Biochemist: How does a nanobody grip a site that mixes greasy side chains, charges of both signs and backbone groups already satisfied by water? That is the problem posed by this bacterial target, a putative Se/S carrier protein-like domain-containing protein.

Target: MSYKLLTFKSVNYAMAAEKKTKDLGTRLITLPSWVTSDCGFGLKVGENLEAVLKILSRENIEGIYDLK

Starting nanobody: EVQLVESGGGLVQPGGSLRLSCAASGFTFSGSMDAWFRQAPGKEREGVSGIFTSTGRTYYADSVKGRFTISSDNAKNTVYLQMNSLRPEDTAVYYCARFELRPRGGKTSTVEIYWGKGTLVTVSS

A model of the two together, with the target as the first chain:
Amino acid sequence: MSYKLLTFKSVNYAMAAEKKTKDLGTRLITLPSWVTSDCGFGLKVGENLEAVLKILSRENIEGIYDLK
Amino acid sequence: EVQLVESGGGLVQPGGSLRLSCAASGFTFSGSMDAWFRQAPGKEREGVSGIFTSTGRTYYADSVKGRFTISSDNAKNTVYLQMNSLRPEDTAVYYCARFELRPRGGKTSTVEIYWGKGTLVTVSS
């Protein structure tokens, strides 16, 4: 299973995103060292990426990365 | 038995300073970040500042950059928030939080968040 990592401008956006999407199996994680972001947290997303993206405002998402 | 206890809140005039402390006890897993959040009446709780345990990297909300400083004293298991140049907009209940890694195996761990009870900061003339 490959996961996606969503990054956000601030911790506030990351926490709000998890709250809105937790029923879709998202989880807050610390960002890997190779991710450049002002916020040190991101959202790990499994198979429900399209549903997650429909719930979240794309303007608050700064990046989408593959986690292996 | 996990506890986070904030102190240092109070009433202060605009332009003044306060130092918040958060004493942590009862933790058995490695932490990821210690942080301060705040919640003003009628608003959602928002992140103010954080310090990552492994790197010492700090985070500040744009509204507090240059005025607030987070620091930690690992020997006392305590994190601090020095708040300078306070404004009425900083009025809120301030919460300490610890983000603790939960081992899940593999390359990723999930984060659990523990919250303190909060300490009230009022900035008023």

Structural biologist: It has to repay the cost of displacing that water with a close fit and suitable polar partners. All structures and outcomes here are computed, with no binding measurements behind them. Numbering runs sequentially along each chain rather than following an antibody scheme. The starting nanobody, our first baseline, has no reliably predicted placement on the target.

Biochemist: What happens with Met33Arg in CDR1, plus Lys107Pro, Ser109Asn and Thr110Ala in CDR3?

Structural biologist: That variant ranks lower. Its placement is also uncertain, so there are no dependable contacts to explain the drop. The starting sequence stays.

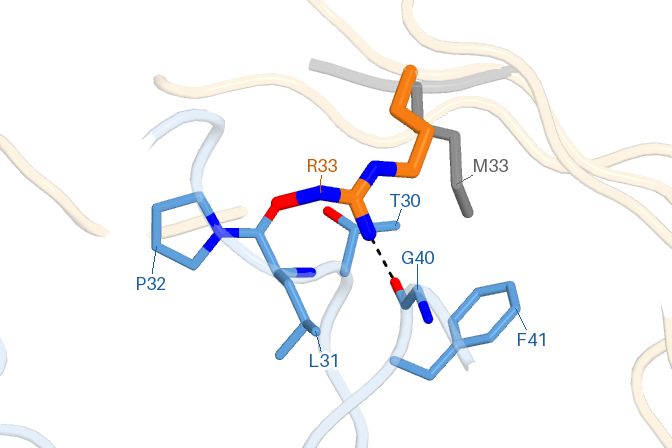
Met33Arg near target Thr30, Leu31 and Phe41, with the old binder overlaid on the new pose, the old side chain gray, the new one orange and target residues blue. Here and below, any dashes link polar atoms that lie close in one sampled model; the text counts only contacts that most of the models share.

Biochemist: And Tyr59Phe in CDR2, with Lys107Thr, Thr108Tyr and Ser109Glu?

Structural biologist: These swaps are predicted to improve binding, and they become the baseline. A defined pose emerges, with Phe59 against the target's Cys39 and Gly40 and Thr107 against target Ile29. Tyr108 forms a backbone-to-backbone hydrogen bond with target Thr30. Glu109 lies along the target's Arg27 and Ile29 and makes a salt bridge with its Lys44. An acid plausibly suits that basic patch, though the swaps share the credit.

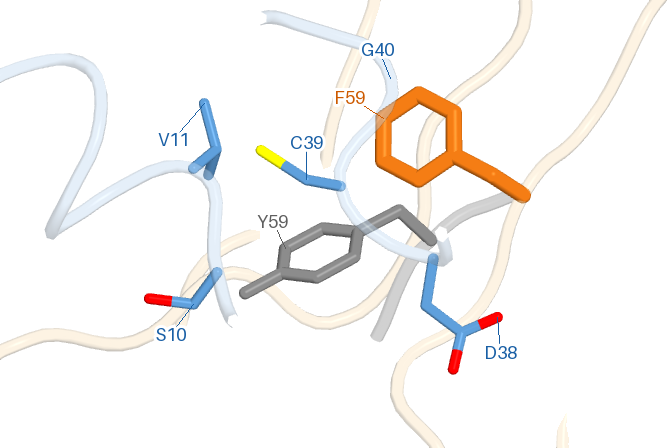
Tyr59Phe beside target Val11, Asp38, Cys39 and Gly40.

Biochemist: How does Met33Val with Thr110Val fare?

Structural biologist: It ranks far higher, and both swaps carry forward. Val33 touches target Phe41, as the methionine did. Thr110 bonded to the backbone of target Leu28; Val110 keeps the main-chain pairing, gives up the side-chain bond and now reaches Phe41 as well. A methyl in place of a hydroxyl probably suits those greasy neighbors, but neither swap is isolated. Binder Thr107 also gains a hydrogen bond to target Lys44, while Leu101 leaves Phe41 and Tyr108 loses some contact with Thr30.

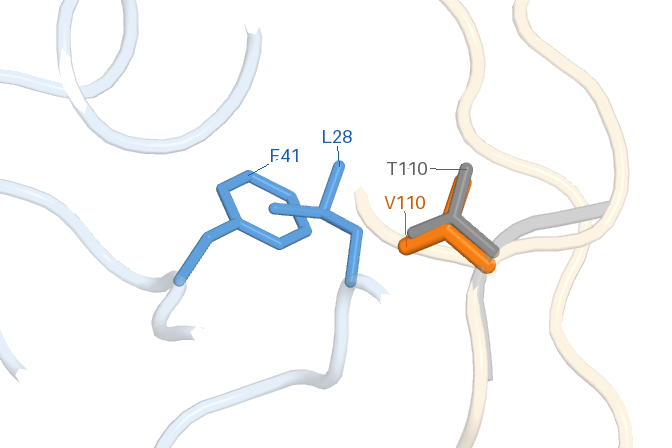
Thr110Val with target Leu28 and Phe41.

Biochemist: What about Phe52Ser alone, in CDR2?

Structural biologist: The variant is expected to be a stronger binder and becomes the baseline. Phe52 rested on target Thr30, whereas serine makes no lasting contact. Meanwhile, binder Arg57 gains a hydrogen bond to the backbone of target Val35. My inference is that removing the bulky ring lets CDR2 settle more favorably.

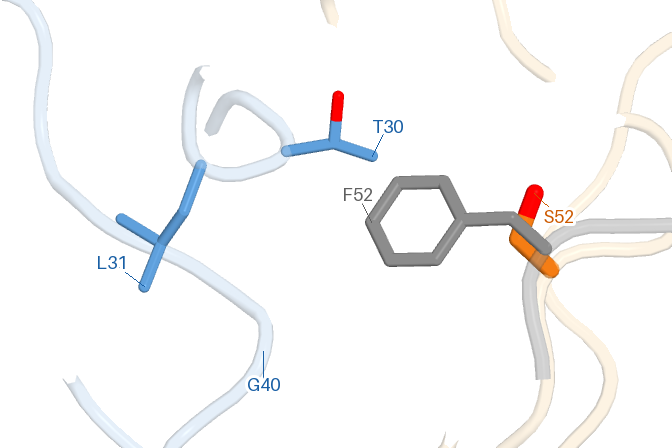
Phe52Ser near target Thr30, Leu31 and Gly40.

Biochemist: Do Gly31Asn and Ser32Tyr in CDR1 change anything?

Structural biologist: The ranking is essentially unchanged, so the baseline stays. Neither position engages the target consistently, before or after, which probably explains why larger side chains are tolerated.

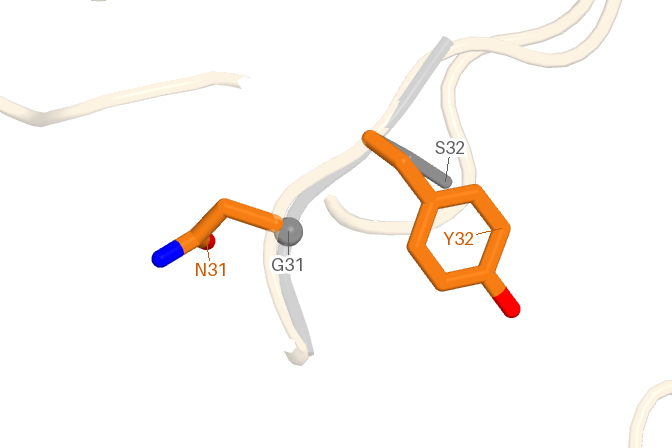
Gly31Asn and Ser32Tyr, with no target residue near enough to draw.

Biochemist: Take Phe59Tyr, Gly105Tyr, Tyr108Trp and Glu109Arg together.

Structural biologist: They are predicted to impair binding severely. Arg109 loses the salt bridge to target Lys44 and puts positive charge beside target Arg27, making repulsion a likely contributor. Tyr59 loses target Phe41, which Phe59 reaches in the baseline, and binder Thr107 no longer bonds to Lys44. Trp108 keeps the backbone pairing with target Thr30, while position 105 stays out of contact.

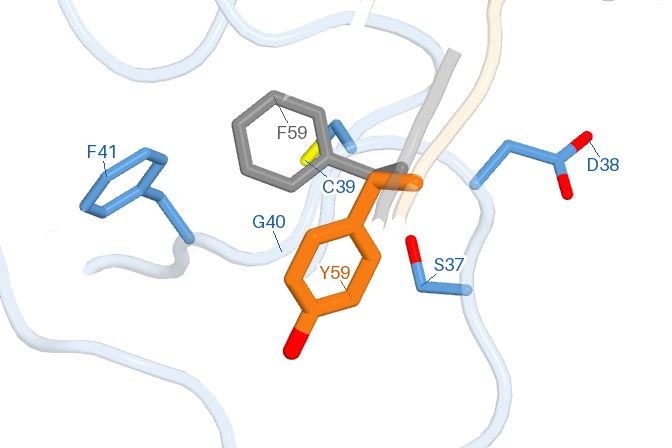
Phe59Tyr alongside target Asp38, Cys39, Gly40 and Phe41.

Biochemist: What do Tyr108Thr and Val110Gly do?

Structural biologist: This variant ranks much lower, and its pose becomes uncertain. In the baseline, these positions pair with the backbone of the target strand at Thr30 and Leu28. Glycine can still make such bonds, but it is more flexible and has no side chain to cover target Leu28 and Phe41. That could loosen the pairing, although losing Tyr108 may matter too.

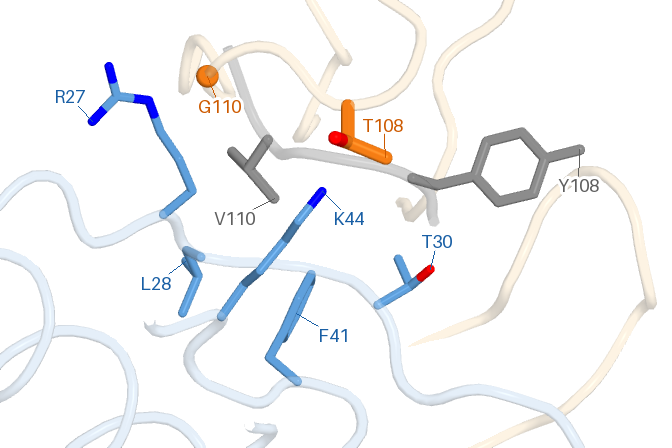
Val110Gly and Tyr108Thr overlaid on the baseline pose, near target Leu28, Thr30 and Phe41.

Biochemist: And Gly31Asn paired with Thr53Ser in CDR2?

Structural biologist: Predicted binding is about the same, and the baseline is retained. Neither the old nor the new side chains make persistent contact with the target, so there seems little to gain or lose.

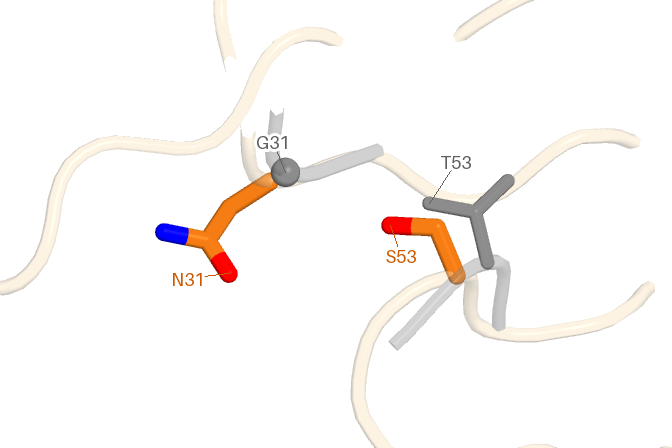
Gly31Asn and Thr53Ser, with no target residue within drawing range.

Biochemist: How about Phe59Met, Phe99Leu, Gly105Tyr and Val110Pro?

Structural biologist: A far weaker binder is expected, with no trustworthy placement. The swaps remove both Phe59's ring from the target loop spanning Asp38 to Gly40 and Phe99's ring, in CDR3, from target Met15 and Phe41. Proline also lacks a backbone NH, which could disrupt pairing with target Leu28. Any of these might contribute.

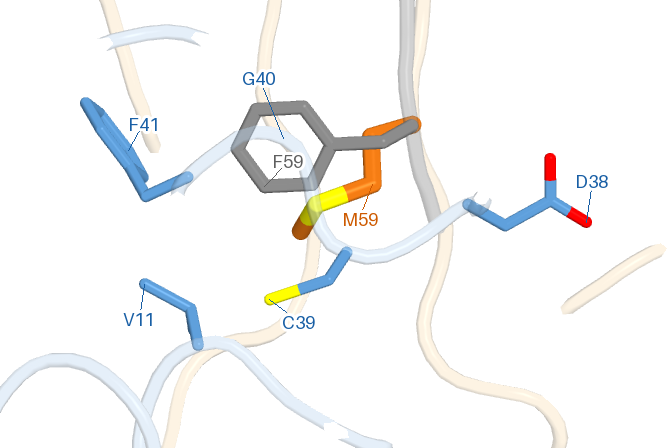
Phe59Met overlaid on the baseline pose, beside target Asp38, Cys39, Gly40 and Phe41.

Biochemist: Suppose the swaps are just Phe59Leu and Phe99Leu.

Structural biologist: That ranks far lower, and the nanobody shifts. Leu59 leaves the loop around target Gly40 for target Trp34, while Leu99 keeps Phe41 but loses Met15. In the framework, Phe37 trades target Met15 for Phe41, and Arg45 loses its backbone bond to target Asn12. Hydrophobicity alone apparently isn't enough, so ring shape may matter at one or both positions.

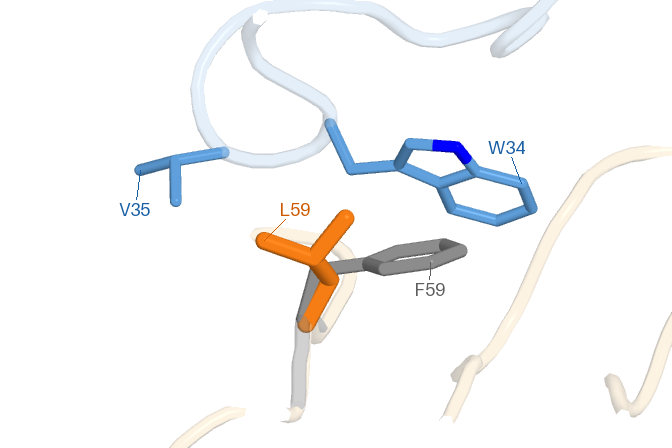
Phe59Leu near target Trp34 and Val35, with the old binder overlaid on the new pose.

Biochemist: What follows from Phe59Ile with Leu101Val in CDR3?

Structural biologist: The pair is predicted to impair binding greatly. Ile59 only grazes the target loop that phenylalanine covered, and Val101 scarcely reaches target Thr30, where leucine rested. Binder Arg57 loses its bond to target Val35, and framework Lys65 no longer lies against target Asp38. The smaller side chains seem to leave the interface underfilled.

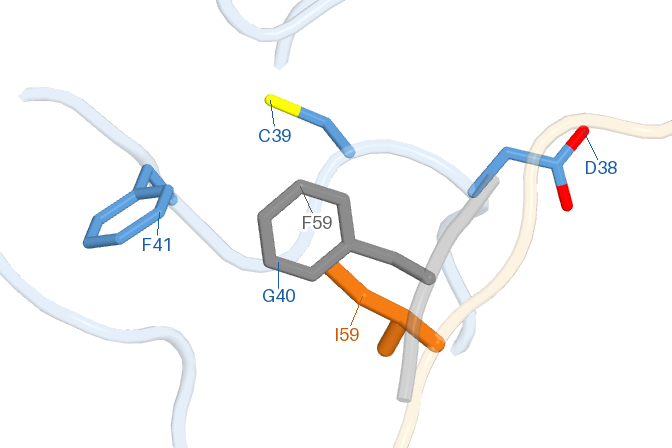
Phe59Ile facing target Asp38, Cys39, Gly40 and Phe41.

Biochemist: And Val33Thr, Phe59Ile, Arg104Lys and Thr107Leu?

Structural biologist: The combination ranks much lower. Thr33 still meets target Phe41, but Ile59 again only skims its loop, and the same Arg57 and Lys65 contacts disappear. That recurrence casts suspicion on Ile59. Target Lys44 also loses hydrogen bonds from Arg104's backbone and from Thr107, whose leucine replacement moves from target Ile29 to Pro32 and Leu67. The new greasy contacts evidently don't compensate.

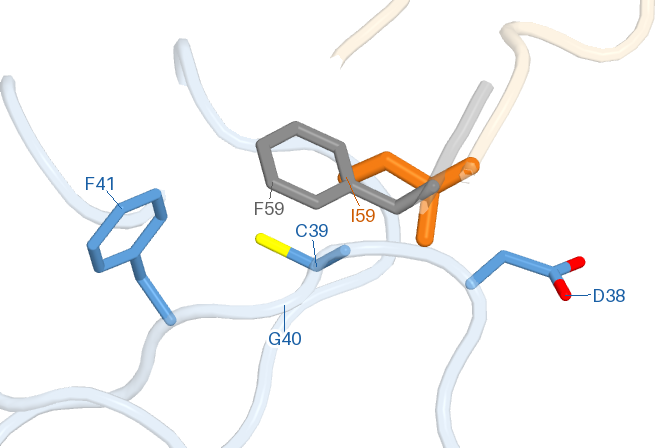
Phe59Ile with the target stretch from Asp38 to Phe41.

Biochemist: What is the outcome for Phe99Ser with Glu109His?

Structural biologist: This is expected to be a much weaker binder, and no dependable pose remains. Serine is too small to span target Met15 and Phe41, and histidine offers no negative charge to target Lys44. Either loss could be responsible.

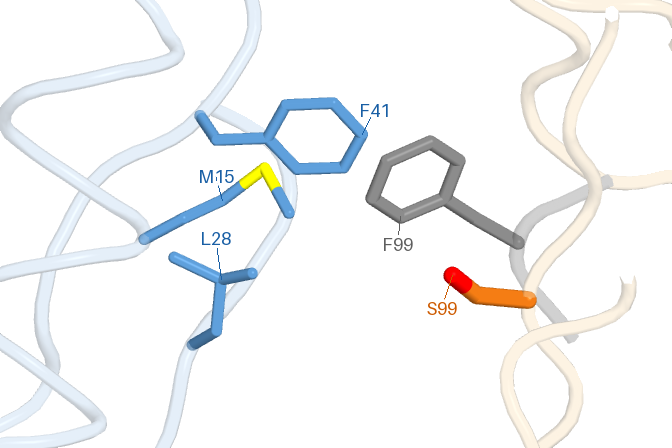
Phe99Ser overlaid on the baseline pose, near target Met15, Leu28 and Phe41.

Biochemist: Consider Arg57His, Phe59Trp, Thr107Val and Ile113Asn.

Structural biologist: It ranks lower. His57 loses the bond to target Val35. Trp59 keeps target Gly40 and reaches Val11, but gives up Asp38, Cys39 and Phe41. Val107 still touches target Ile29, yet has no hydroxyl for Lys44, and Asn113 loses a faint contact with target Met15. The drop is less severe than in the other variants replacing Phe59, perhaps because tryptophan retains a flat face, though the accompanying swaps differ.

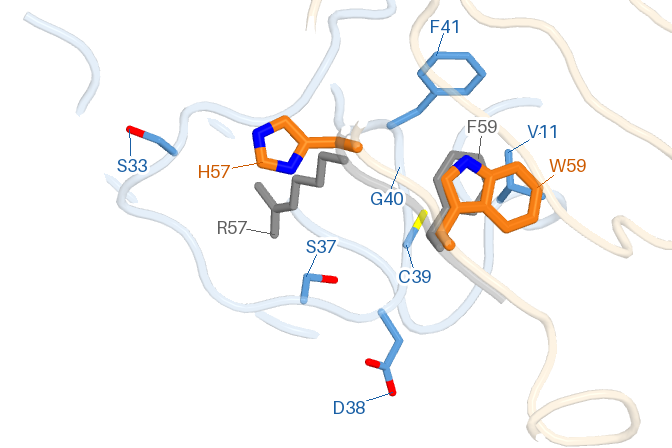
Phe59Trp and Arg57His near target Val11, Asp38, Gly40 and Phe41.

Biochemist: What of Arg57Glu and Leu101Phe?

Structural biologist: Together they are predicted to impair binding sharply. Glutamate cannot donate a hydrogen bond to a backbone carbonyl as arginine can, and the link to target Val35 disappears. Binder Lys65 also stops resting on target Asp38. Phe101 keeps target Thr30, while binder Phe99 and Trp115 add contacts with target Leu28 and Met15, respectively. Position 57 is the likelier cause, but crowding by Phe101 remains possible.

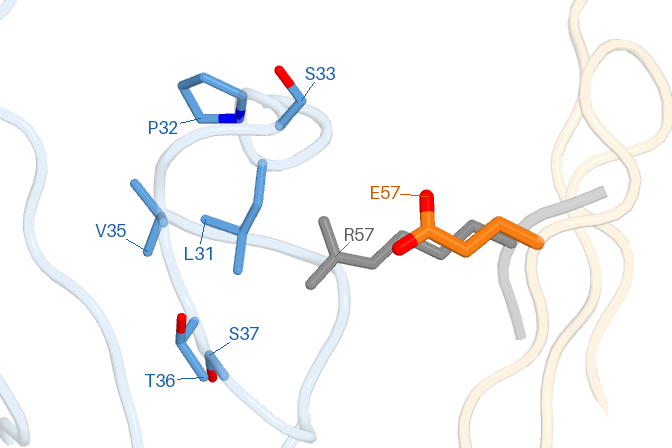
Arg57Glu beside target Pro32, Ser33, Val35 and Ser37.

Biochemist: And Phe99Ile with Glu109Val?

Structural biologist: The variant ranks far lower. Ile99 holds target Phe41 but loses Met15. Val109 still touches target Arg27, but loses Ile29 and the Lys44 salt bridge. CDR2 suffers too: Phe59 leaves target Cys39 and Phe41, and Arg57 loses target Val35. This suggests that CDR3 helps seat the rest of the interface.

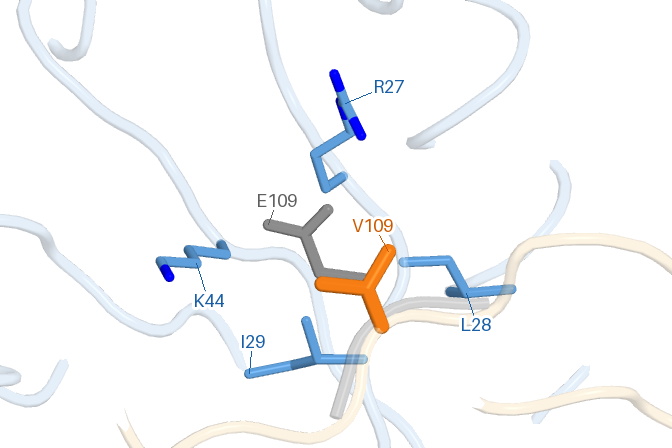
Glu109Val with target Arg27, Leu28, Ile29 and Lys44.

Biochemist: Which design comes out best overall?

Structural biologist: The baseline carrying Met33Val, Phe52Ser, Tyr59Phe, Lys107Thr, Thr108Tyr, Ser109Glu and Thr110Val. It ranks far above the start and has a confidently predicted interface.

Final nanobody: EVQLVESGGGLVQPGGSLRLSCAASGFTFSGSVDAWFRQAPGKEREGVSGISTSTGRTFYADSVKGRFTISSDNAKNTVYLQMNSLRPEDTAVYYCARFELRPRGGTYEVVEIYWGKGTLVTVSS

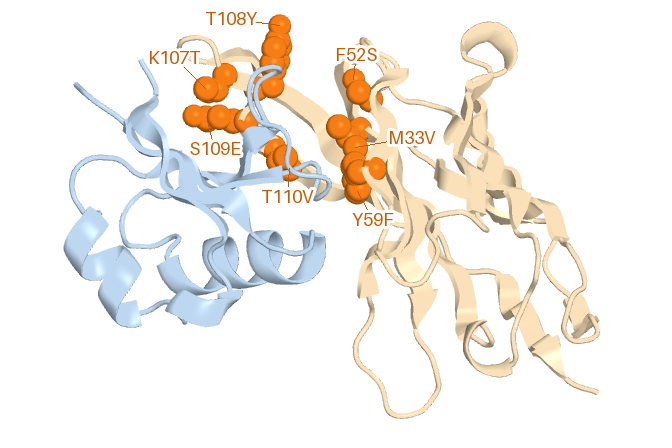
The final complex, with the target pale blue, the binder pale orange and side chains that differ from the start as orange spheres.

Biochemist: So what does this target want from a binder?

Structural biologist: The predictions favor a hydrophobic cluster around target Phe41, built from binder Val33, Phe59, Phe99 and Val110. Phenylalanine is preferred at 59 for the target loop around Gly40, and at 99 for reaching target Met15. Binder positions 108 and 110 should pair with the backbone of target Thr30 and Leu28, with Leu101 resting on Thr30.

Around that core, they favor an acid at 109 and a small hydroxyl side chain at 107 for target Lys44, arginine at 57 for the target's Val35 backbone, and serine over phenylalanine at 52. The framework contributes too: Phe37 meets target Val11 and Met15, the backbones of Arg45 and Gly47 bond to target Asn12, and Lys65 pairs with target Asp38. Binder positions 31, 32 and 53 appear tolerant.

The predictions argue against aliphatic replacements for Phe59 or Phe99, positive charge at 109, an acid at 57, and glycine or proline at 110, though each of those cautions rests on swaps made in combination.